# Tuning a minibinder against a molybdate transport regulator

The target was the molybdate transport system regulatory protein from Pseudomonadota. Its binding site spanned strands, loops and short helical stretches, with a hydrophobic patch alongside polar and charged groups.

Target sequence: MKASARNQLSGKITGVRTGATYAEVDISLKGGTTLCASVTNESVDKLGLAVGGDALALIKAPQVMIVKEFGGYRLSARNQLAGTVARVQKGAVNAEVVVALEGGDTIAATITNDSVDALGLKVGETATAVFKAGAVILGVVA

Starting minibinder, 85 residues: GESLIKEYADIINSYGDFDQDDEDKFINLLREQYSDEEAQEVLEELAEYMAKQGDGKFVLVVLMLDEFKDESFDIQKFLIKLLSQ

All structures and outcomes were computed rather than measured, so read each binding effect as a prediction. Each round applied swaps to the parent, the best design at that point. Residues belong to the binder unless labelled as the target's.

## The helices facing the hydrophobic patch

Round 1 combined p.Leu63Arg, p.Glu67Asn and p.Leu79Pro. Leu63 had rested on target Met65 and Lys132, Glu67 had formed a salt bridge with that lysine, and Leu79 had touched target Met65 and Val67. Adding these swaps was predicted to weaken binding. No reliable bound arrangement emerged. Arginine beside a lysine, a lost negative charge and proline in a helix were all plausible causes.

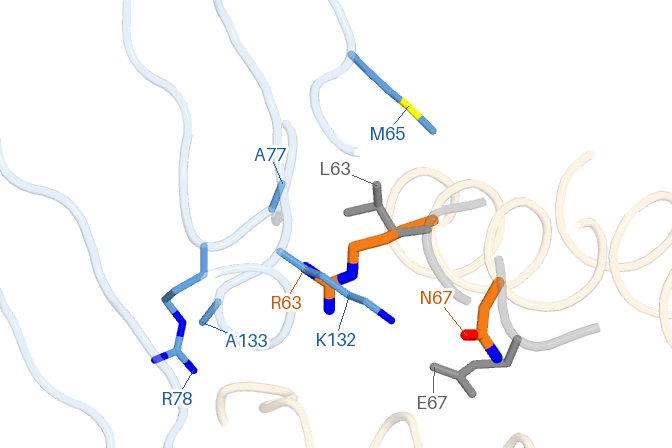
Swaps p.Leu63Arg and p.Glu67Asn overlaid on the parent's pose near target Met65 and Lys132, with old side chains gray, new ones orange and target residues blue. These views use one predicted model apiece and draw its polar contacts as dashes; the discussion ignores those that don't recur across predictions.

Round 2 tried p.Ala51Val, p.Val59Ile and p.Ile75Leu. Ala51 had hydrogen-bonded through its backbone to target Tyr73, while Val59 and Ile75 had touched target Leu75 and Met65, respectively. This trio versus the parent: stronger in the prediction, so it became the parent. Val51 kept the bond and also leaned on the tyrosine, Ile59 extended its reach to target Ser76, Ala77 and Val130, and binder Leu75 kept the methionine contact. Fuller packing at 51 and 59 probably helped, though neither was isolated.

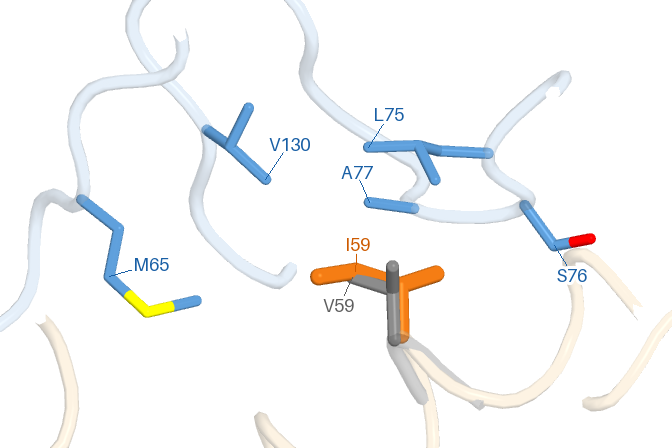
Swap p.Val59Ile with target Leu75, Ser76, Ala77 and Val130.

Round 3 paired p.Gln20Tyr with p.Gln76Tyr. Gln20 had lain against target Tyr22. Gln76 had nestled among target Met65, Ile66, Ile111 and Ser115, hydrogen-bonding to the backbone of target Ile66. Carrying both tyrosines, the binder was expected to attach far less firmly. It could not be placed with confidence, perhaps because a rigid ring could not reproduce the fit and backbone bond of Gln76.

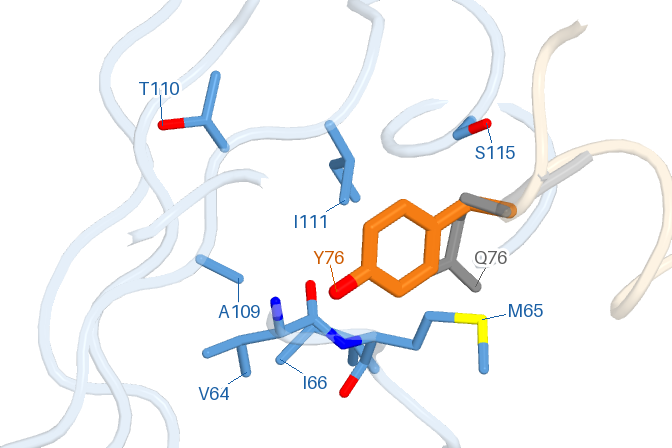
Swap p.Gln76Tyr overlaid on the parent's pose among target Met65, Ile66, Ile111 and Ser115.

Round 4 brought p.Asp21Ser, p.Leu60Asp and p.Leu83Glu. Asp21 had hydrogen-bonded to target Ala20 and Thr21, Leu60 had touched target Ser76, and Leu83 had covered target Val67 and Phe70. Adding the three was predicted to make binding weaker. The new contacts were uncertain, but a carboxylate facing nonpolar residues at 83 was a likely cost, as was shortening the hydrogen-bonding side chain at 21.

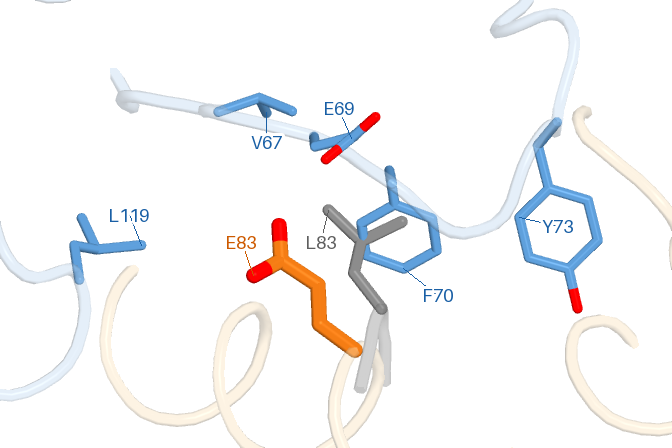
Swap p.Leu83Glu beside target Val67, Glu69 and Phe70.

Round 5 tested p.Asp24Trp, p.Val62Tyr and p.Gln76Met. Asp24 had hydrogen-bonded to target Tyr22, Val62 had sat on target Met65, and Gln76 had held the backbone of target Ile66. These swaps versus the parent: much weaker, as modelled. No dependable complex resulted. Two large rings may have crowded the interface, and methionine lacked glutamine's hydrogen-bonding amide.

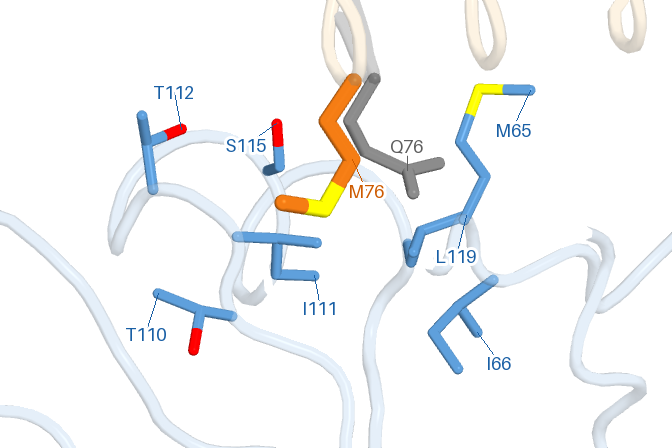
Swap p.Gln76Met overlaid on the parent's pose near target Met65, Ile66 and Ile111.

## Around target Gln63, Met65 and Lys132

Round 6 made one swap, p.Asp66Gln, in the fourth helix, where the aspartate had only grazed target Gln63. Carrying it, the binder was predicted to attach more firmly, and it became the parent. Gln66 hydrogen-bonded to the backbone of target Gln63, probably because it reached farther and could donate a bond. The gain came even though Asp17 drew near the like-charged target Glu24 and Gln76 lost contact with target Met65.

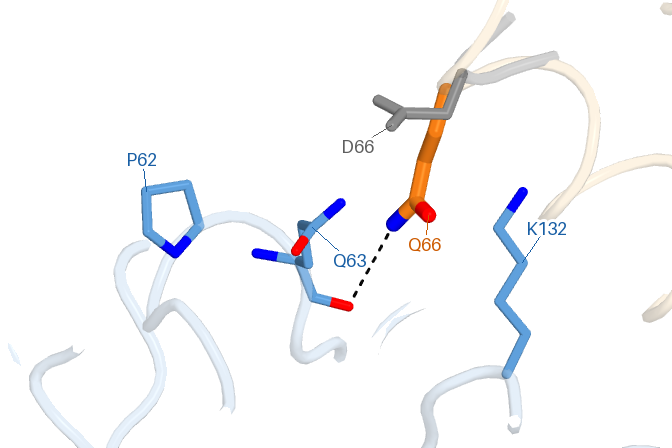
Swap p.Asp66Gln with target Pro62, Gln63 and Lys132.

Round 7 joined p.Glu44Ile to p.Leu75Ile, the latter restoring the starting residue. Glu44, in the third helix, had no lasting target contact, and binder Leu75 had touched target Met65. Adding both was predicted to tighten binding, and both were carried forward. Ile44 still had no steady partner, and Ile75 met the same methionine. Asp17 was no longer close to target Glu24, and Gln20 left target Ser38, but the contacts did not clearly explain the gain.

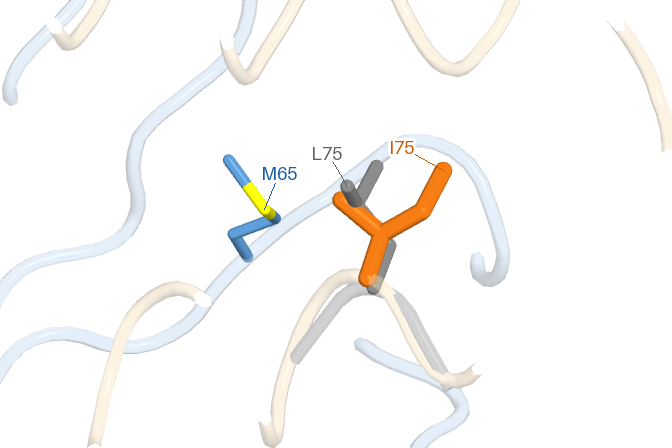
Swap p.Leu75Ile beside target Met65.

Round 8 combined p.Asp19Glu, p.Leu60Val and p.Gln76Ile. Asp19 had brushed target Glu24 and Arg78, Leu60 had met target Ser76, and Gln76 had bonded to the backbone of target Ile66. This set versus the parent: far weaker by prediction. Its placement was unresolved. I suspected isoleucine most, since it branches close to the backbone and offers no side-chain hydrogen bond, but the other swaps could have contributed.

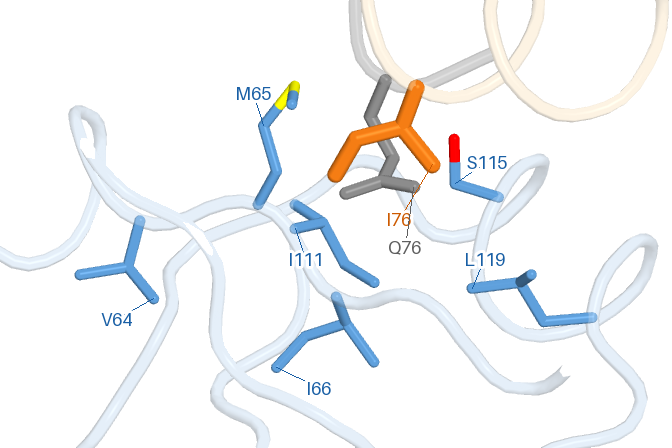
Swap p.Gln76Ile among target Met65, Ile66, Ile111 and Ser115.

Round 9 tried p.Glu67Asp, shortening the acid that had paired with target Lys132. Carrying it, the binder was expected to attach about as firmly, so the parent stayed. Asp67 kept the salt bridge, and Asp21 gained packing against target Ala20. Charge apparently mattered more than length at 67.

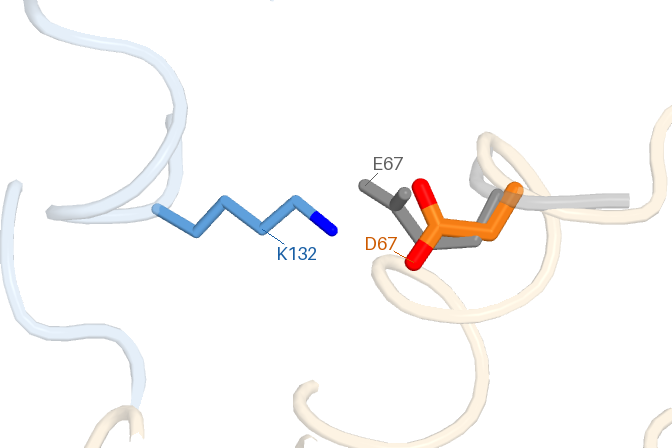
Swap p.Glu67Asp beside target Lys132.

Round 10 introduced p.Asp21Trp, p.Ile59Leu and p.Leu79Val. Asp21 had bonded to target Ala20 and Thr21, Ile59 had fitted against target Leu75, Ser76, Ala77 and Val130, and Leu79 had touched target Met65. Adding these was predicted to make binding much weaker. With no trustworthy pose, the cause stayed open. Tryptophan could not mimic a small carboxylate, and the other swaps may have loosened the hydrophobic fit.

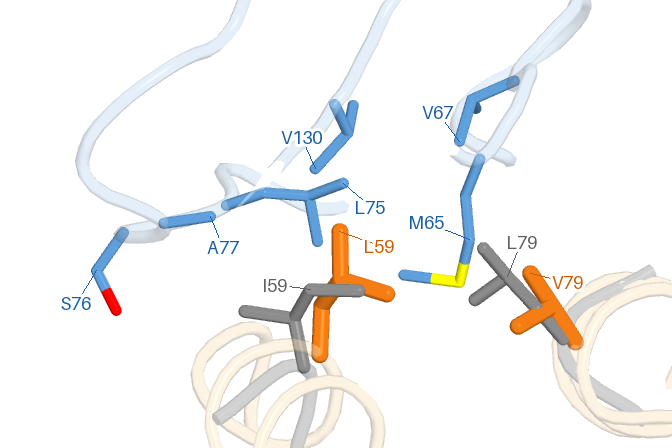
Swaps p.Ile59Leu and p.Leu79Val with target Met65, Val67, Leu75 and Val130.

Round 11 paired p.Tyr34Leu with p.Gln66Asp. Tyr34, in a loop, had no regular target partner, while Gln66 had bonded to the backbone of target Gln63. The pair versus the parent: much weaker, as computed. Leu34 likewise made no steady contact, and Asp66 only skimmed its former partner. Asp17 again approached target Glu24, and Asp74 lost its packing on target Thr112. The missing bond fitted round 6, although Leu34 might also have disturbed the binder's fold.

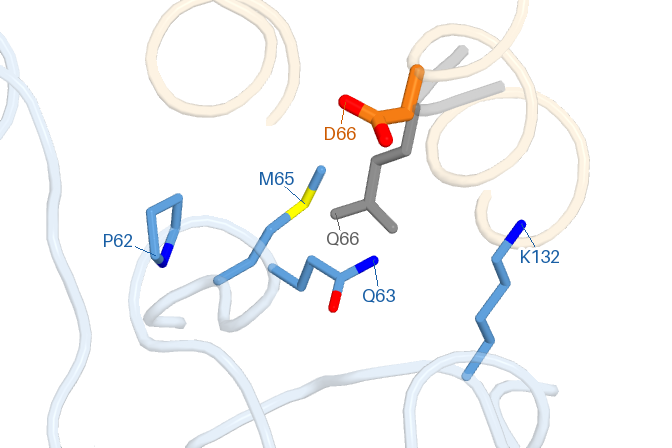
Swap p.Gln66Asp near target Pro62, Gln63 and Met65.

## The polar contacts around the patch

Round 12 tested p.Asp19Ser, p.Asp21Gly, p.Asp24Asn and p.Leu60Phe. Asp19 had grazed target Glu24 and Arg78, Asp21 had bonded to target Ala20 and Thr21, Asp24 had bonded to target Tyr22, and Leu60 had touched target Ser76. Carrying all four, the binder was predicted to attach less firmly. Ser19 remained marginal, Asn24 kept the hydrogen bond, and Phe60 kept the serine contact. Gly21 lost the aspartate's bonds and merely brushed target Tyr22, making it the likeliest cause.

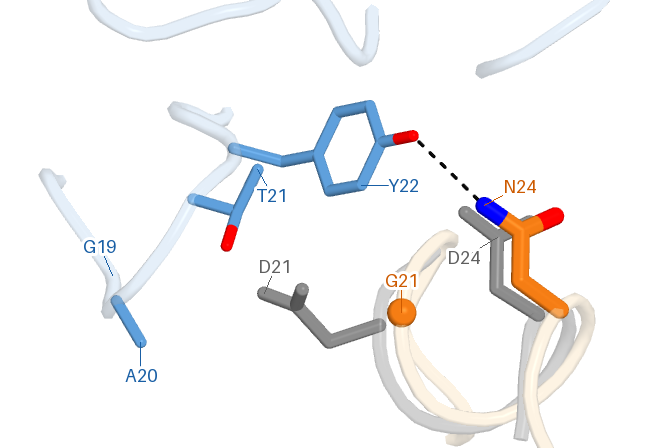
Swaps p.Asp21Gly and p.Asp24Asn beside target Ala20, Thr21 and Tyr22.

Round 13 combined p.Gln20Met, p.Gln66Trp, p.Glu67Asn and p.Gln76Ile. Gln20 had touched target Tyr22, Gln66 and Gln76 had bonded to the target backbone at Gln63 and Ile66, and Glu67 had paired with target Lys132. Adding these was expected to weaken binding greatly. No convincing bound position was found, plausibly because three polar anchors were replaced at once.

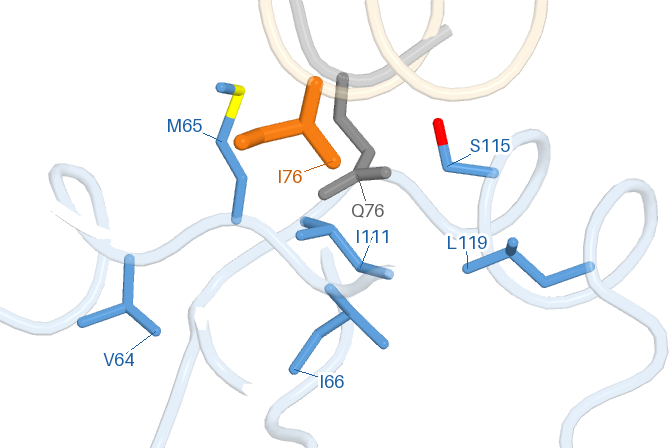
Swap p.Gln76Ile overlaid on the parent's pose near target Met65, Ile66 and Ile111.

Round 14 brought p.Asp19Asn, p.Gln66Glu and p.Lys77Leu. Asp19 had skimmed target Glu24 and Arg78, Gln66 had held the backbone of target Gln63, and Lys77 had formed a salt bridge with target Asp114. These versus the parent: far weaker in the prediction. Asn19 stayed peripheral, Glu66 lost the hydrogen bond, and Leu77 gave up the bridge while bonding through its backbone to target Ser115. Glutamate matched glutamine's length but lacked its donor, suggesting that reach alone was insufficient at 66.

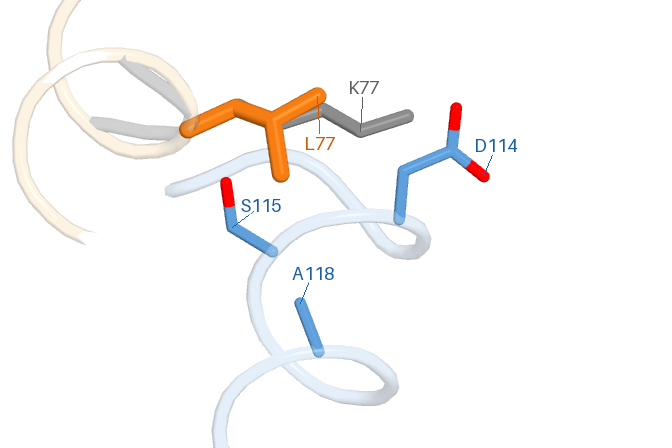
Swap p.Lys77Leu with target Asp114, Ser115 and Ala118.

Round 15 changed only that fifth-helix lysine, the partner of target Asp114, through p.Lys77His. Carrying it, the binder was modelled to attach with roughly equal firmness, and the parent was retained. His77 made only glancing contact with target Asp114, Ser115 and Ala118. The bridge therefore looked dispensable, which pointed toward Glu66 in the previous round without proving it responsible.

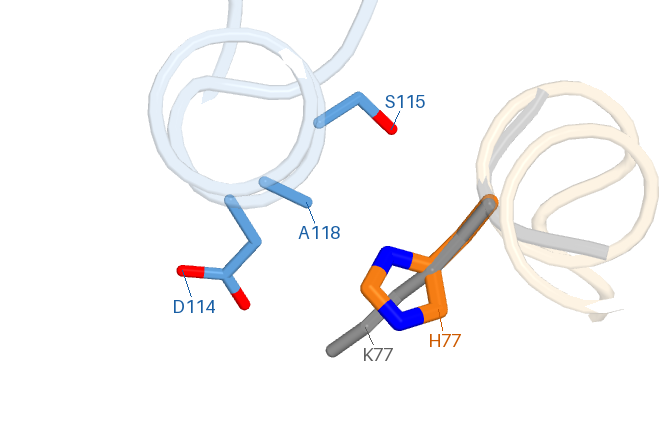
Swap p.Lys77His with target Asp114, Ser115 and Ala118.

## The target's Tyr73 to Arg78 loop and the binder's fourth helix

Round 16 tried p.Phe18Met, p.Gly54Phe, p.Asp55Asn and p.Glu67Asp. Phe18 had lightly touched target Arg78, loop residues Gly54 and Asp55 had grazed target Tyr73, and Glu67 had paired with target Lys132. Adding the four was predicted to make binding tighter, giving a new parent.

Met18 bonded through its backbone to target Arg78, Phe54 settled against target Tyr73, and Asn55 and Asp67 behaved like their predecessors. Gly56 gained a backbone-to-backbone bond with target Ser76, while Gln20 and Gln66 gained packing on target Ser38 and Gln63, respectively. A closer fit along the target loop probably helped, but no single swap could be credited, and Asp67 alone had been neutral.

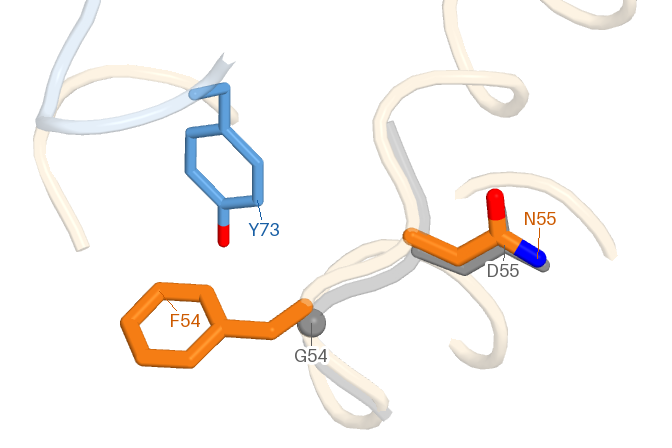
Swaps p.Gly54Phe and p.Asp55Asn beside target Tyr73.

Round 17 made p.Met64Phe in the fourth helix, where methionine had scarcely reached target Lys132. This swap versus the parent: much weaker, as predicted. Phe64 had no stable target contact. Glu23 lost its salt bridge to target Lys132 and Lys77 its backbone bond to target Ser115, although Leu83 gained contact with target Tyr73. The ring may have shifted the binder's helices, acting on the interface indirectly.

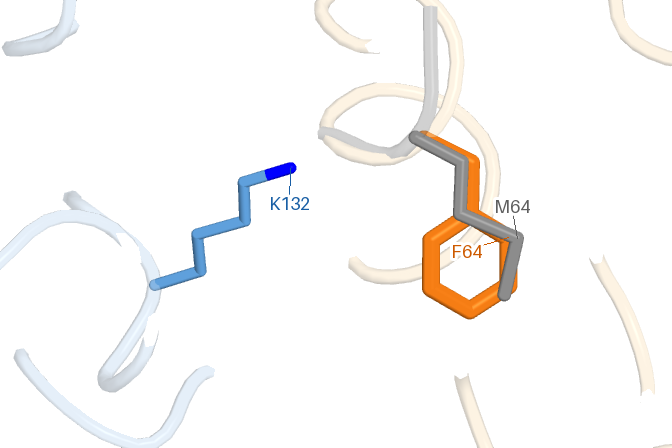
Swap p.Met64Phe with target Lys132.

Round 18 tested p.Gly56Thr, early in the same helix, where glycine's backbone had bonded to that of target Ser76. Carrying threonine, the binder was expected to attach less firmly. Thr56 touched target Arg74 and hydrogen-bonded to target Ser76, but the backbone pairing disappeared, as did the packing of Gln66 on target Gln63. A branched side chain probably prevented the close approach that glycine allowed.

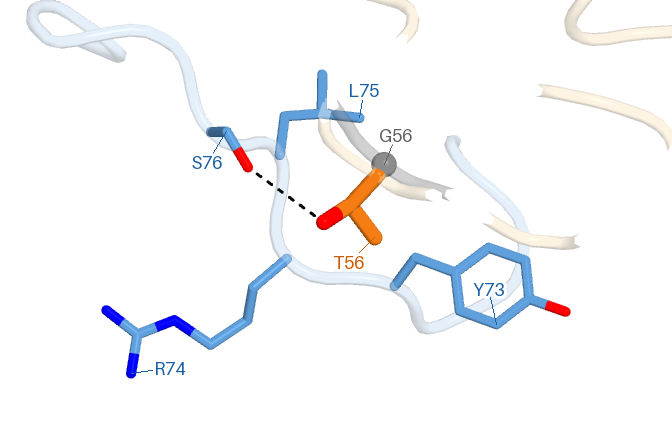
Swap p.Gly56Thr beside target Arg74, Leu75 and Ser76.

## The whole interface

The best design came from round 16. Its predicted binding was far better than the start's, and its interface was modelled with confidence. It carried p.Phe18Met, p.Glu44Ile, p.Ala51Val, p.Gly54Phe, p.Asp55Asn, p.Val59Ile, p.Asp66Gln and p.Glu67Asp.

Final sequence: GESLIKEYADIINSYGDMDQDDEDKFINLLREQYSDEEAQEVLIELAEYMVKQFNGKFILVVLMLQDFKDESFDIQKFLIKLLSQ

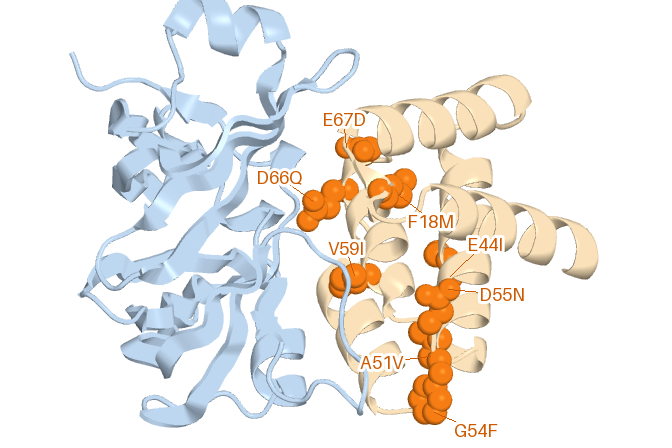
The final complex, with the target pale blue, the binder pale orange and side chains that differ from the start as orange spheres.

The predictions favored a hydrophobic center, with Leu63, Ile75 and Leu79 on target Met65, Leu83 on target Val67 and Phe70, and Ile59 reaching target Val130. Along the target loop, they favored a design with nonpolar Val51 and aromatic Phe54 against target Tyr73, and glycine at 56 for backbone pairing.

Around that center, they favored polar side chains that bonded to the target's backbone: aspartate at 21 and glutamine at 66 and 76. The evidence was cleanest at 66, since 21 and 76 changed only alongside other positions. Either acid at 67 suited target Lys132, while the salt bridge from 77 appeared optional.

The predictions argued against an acid at 66, phenylalanine at 64 and threonine at 56. Less directly, they also argued against replacing Asp21 or Gln76, or putting charge or proline into the hydrophobic face.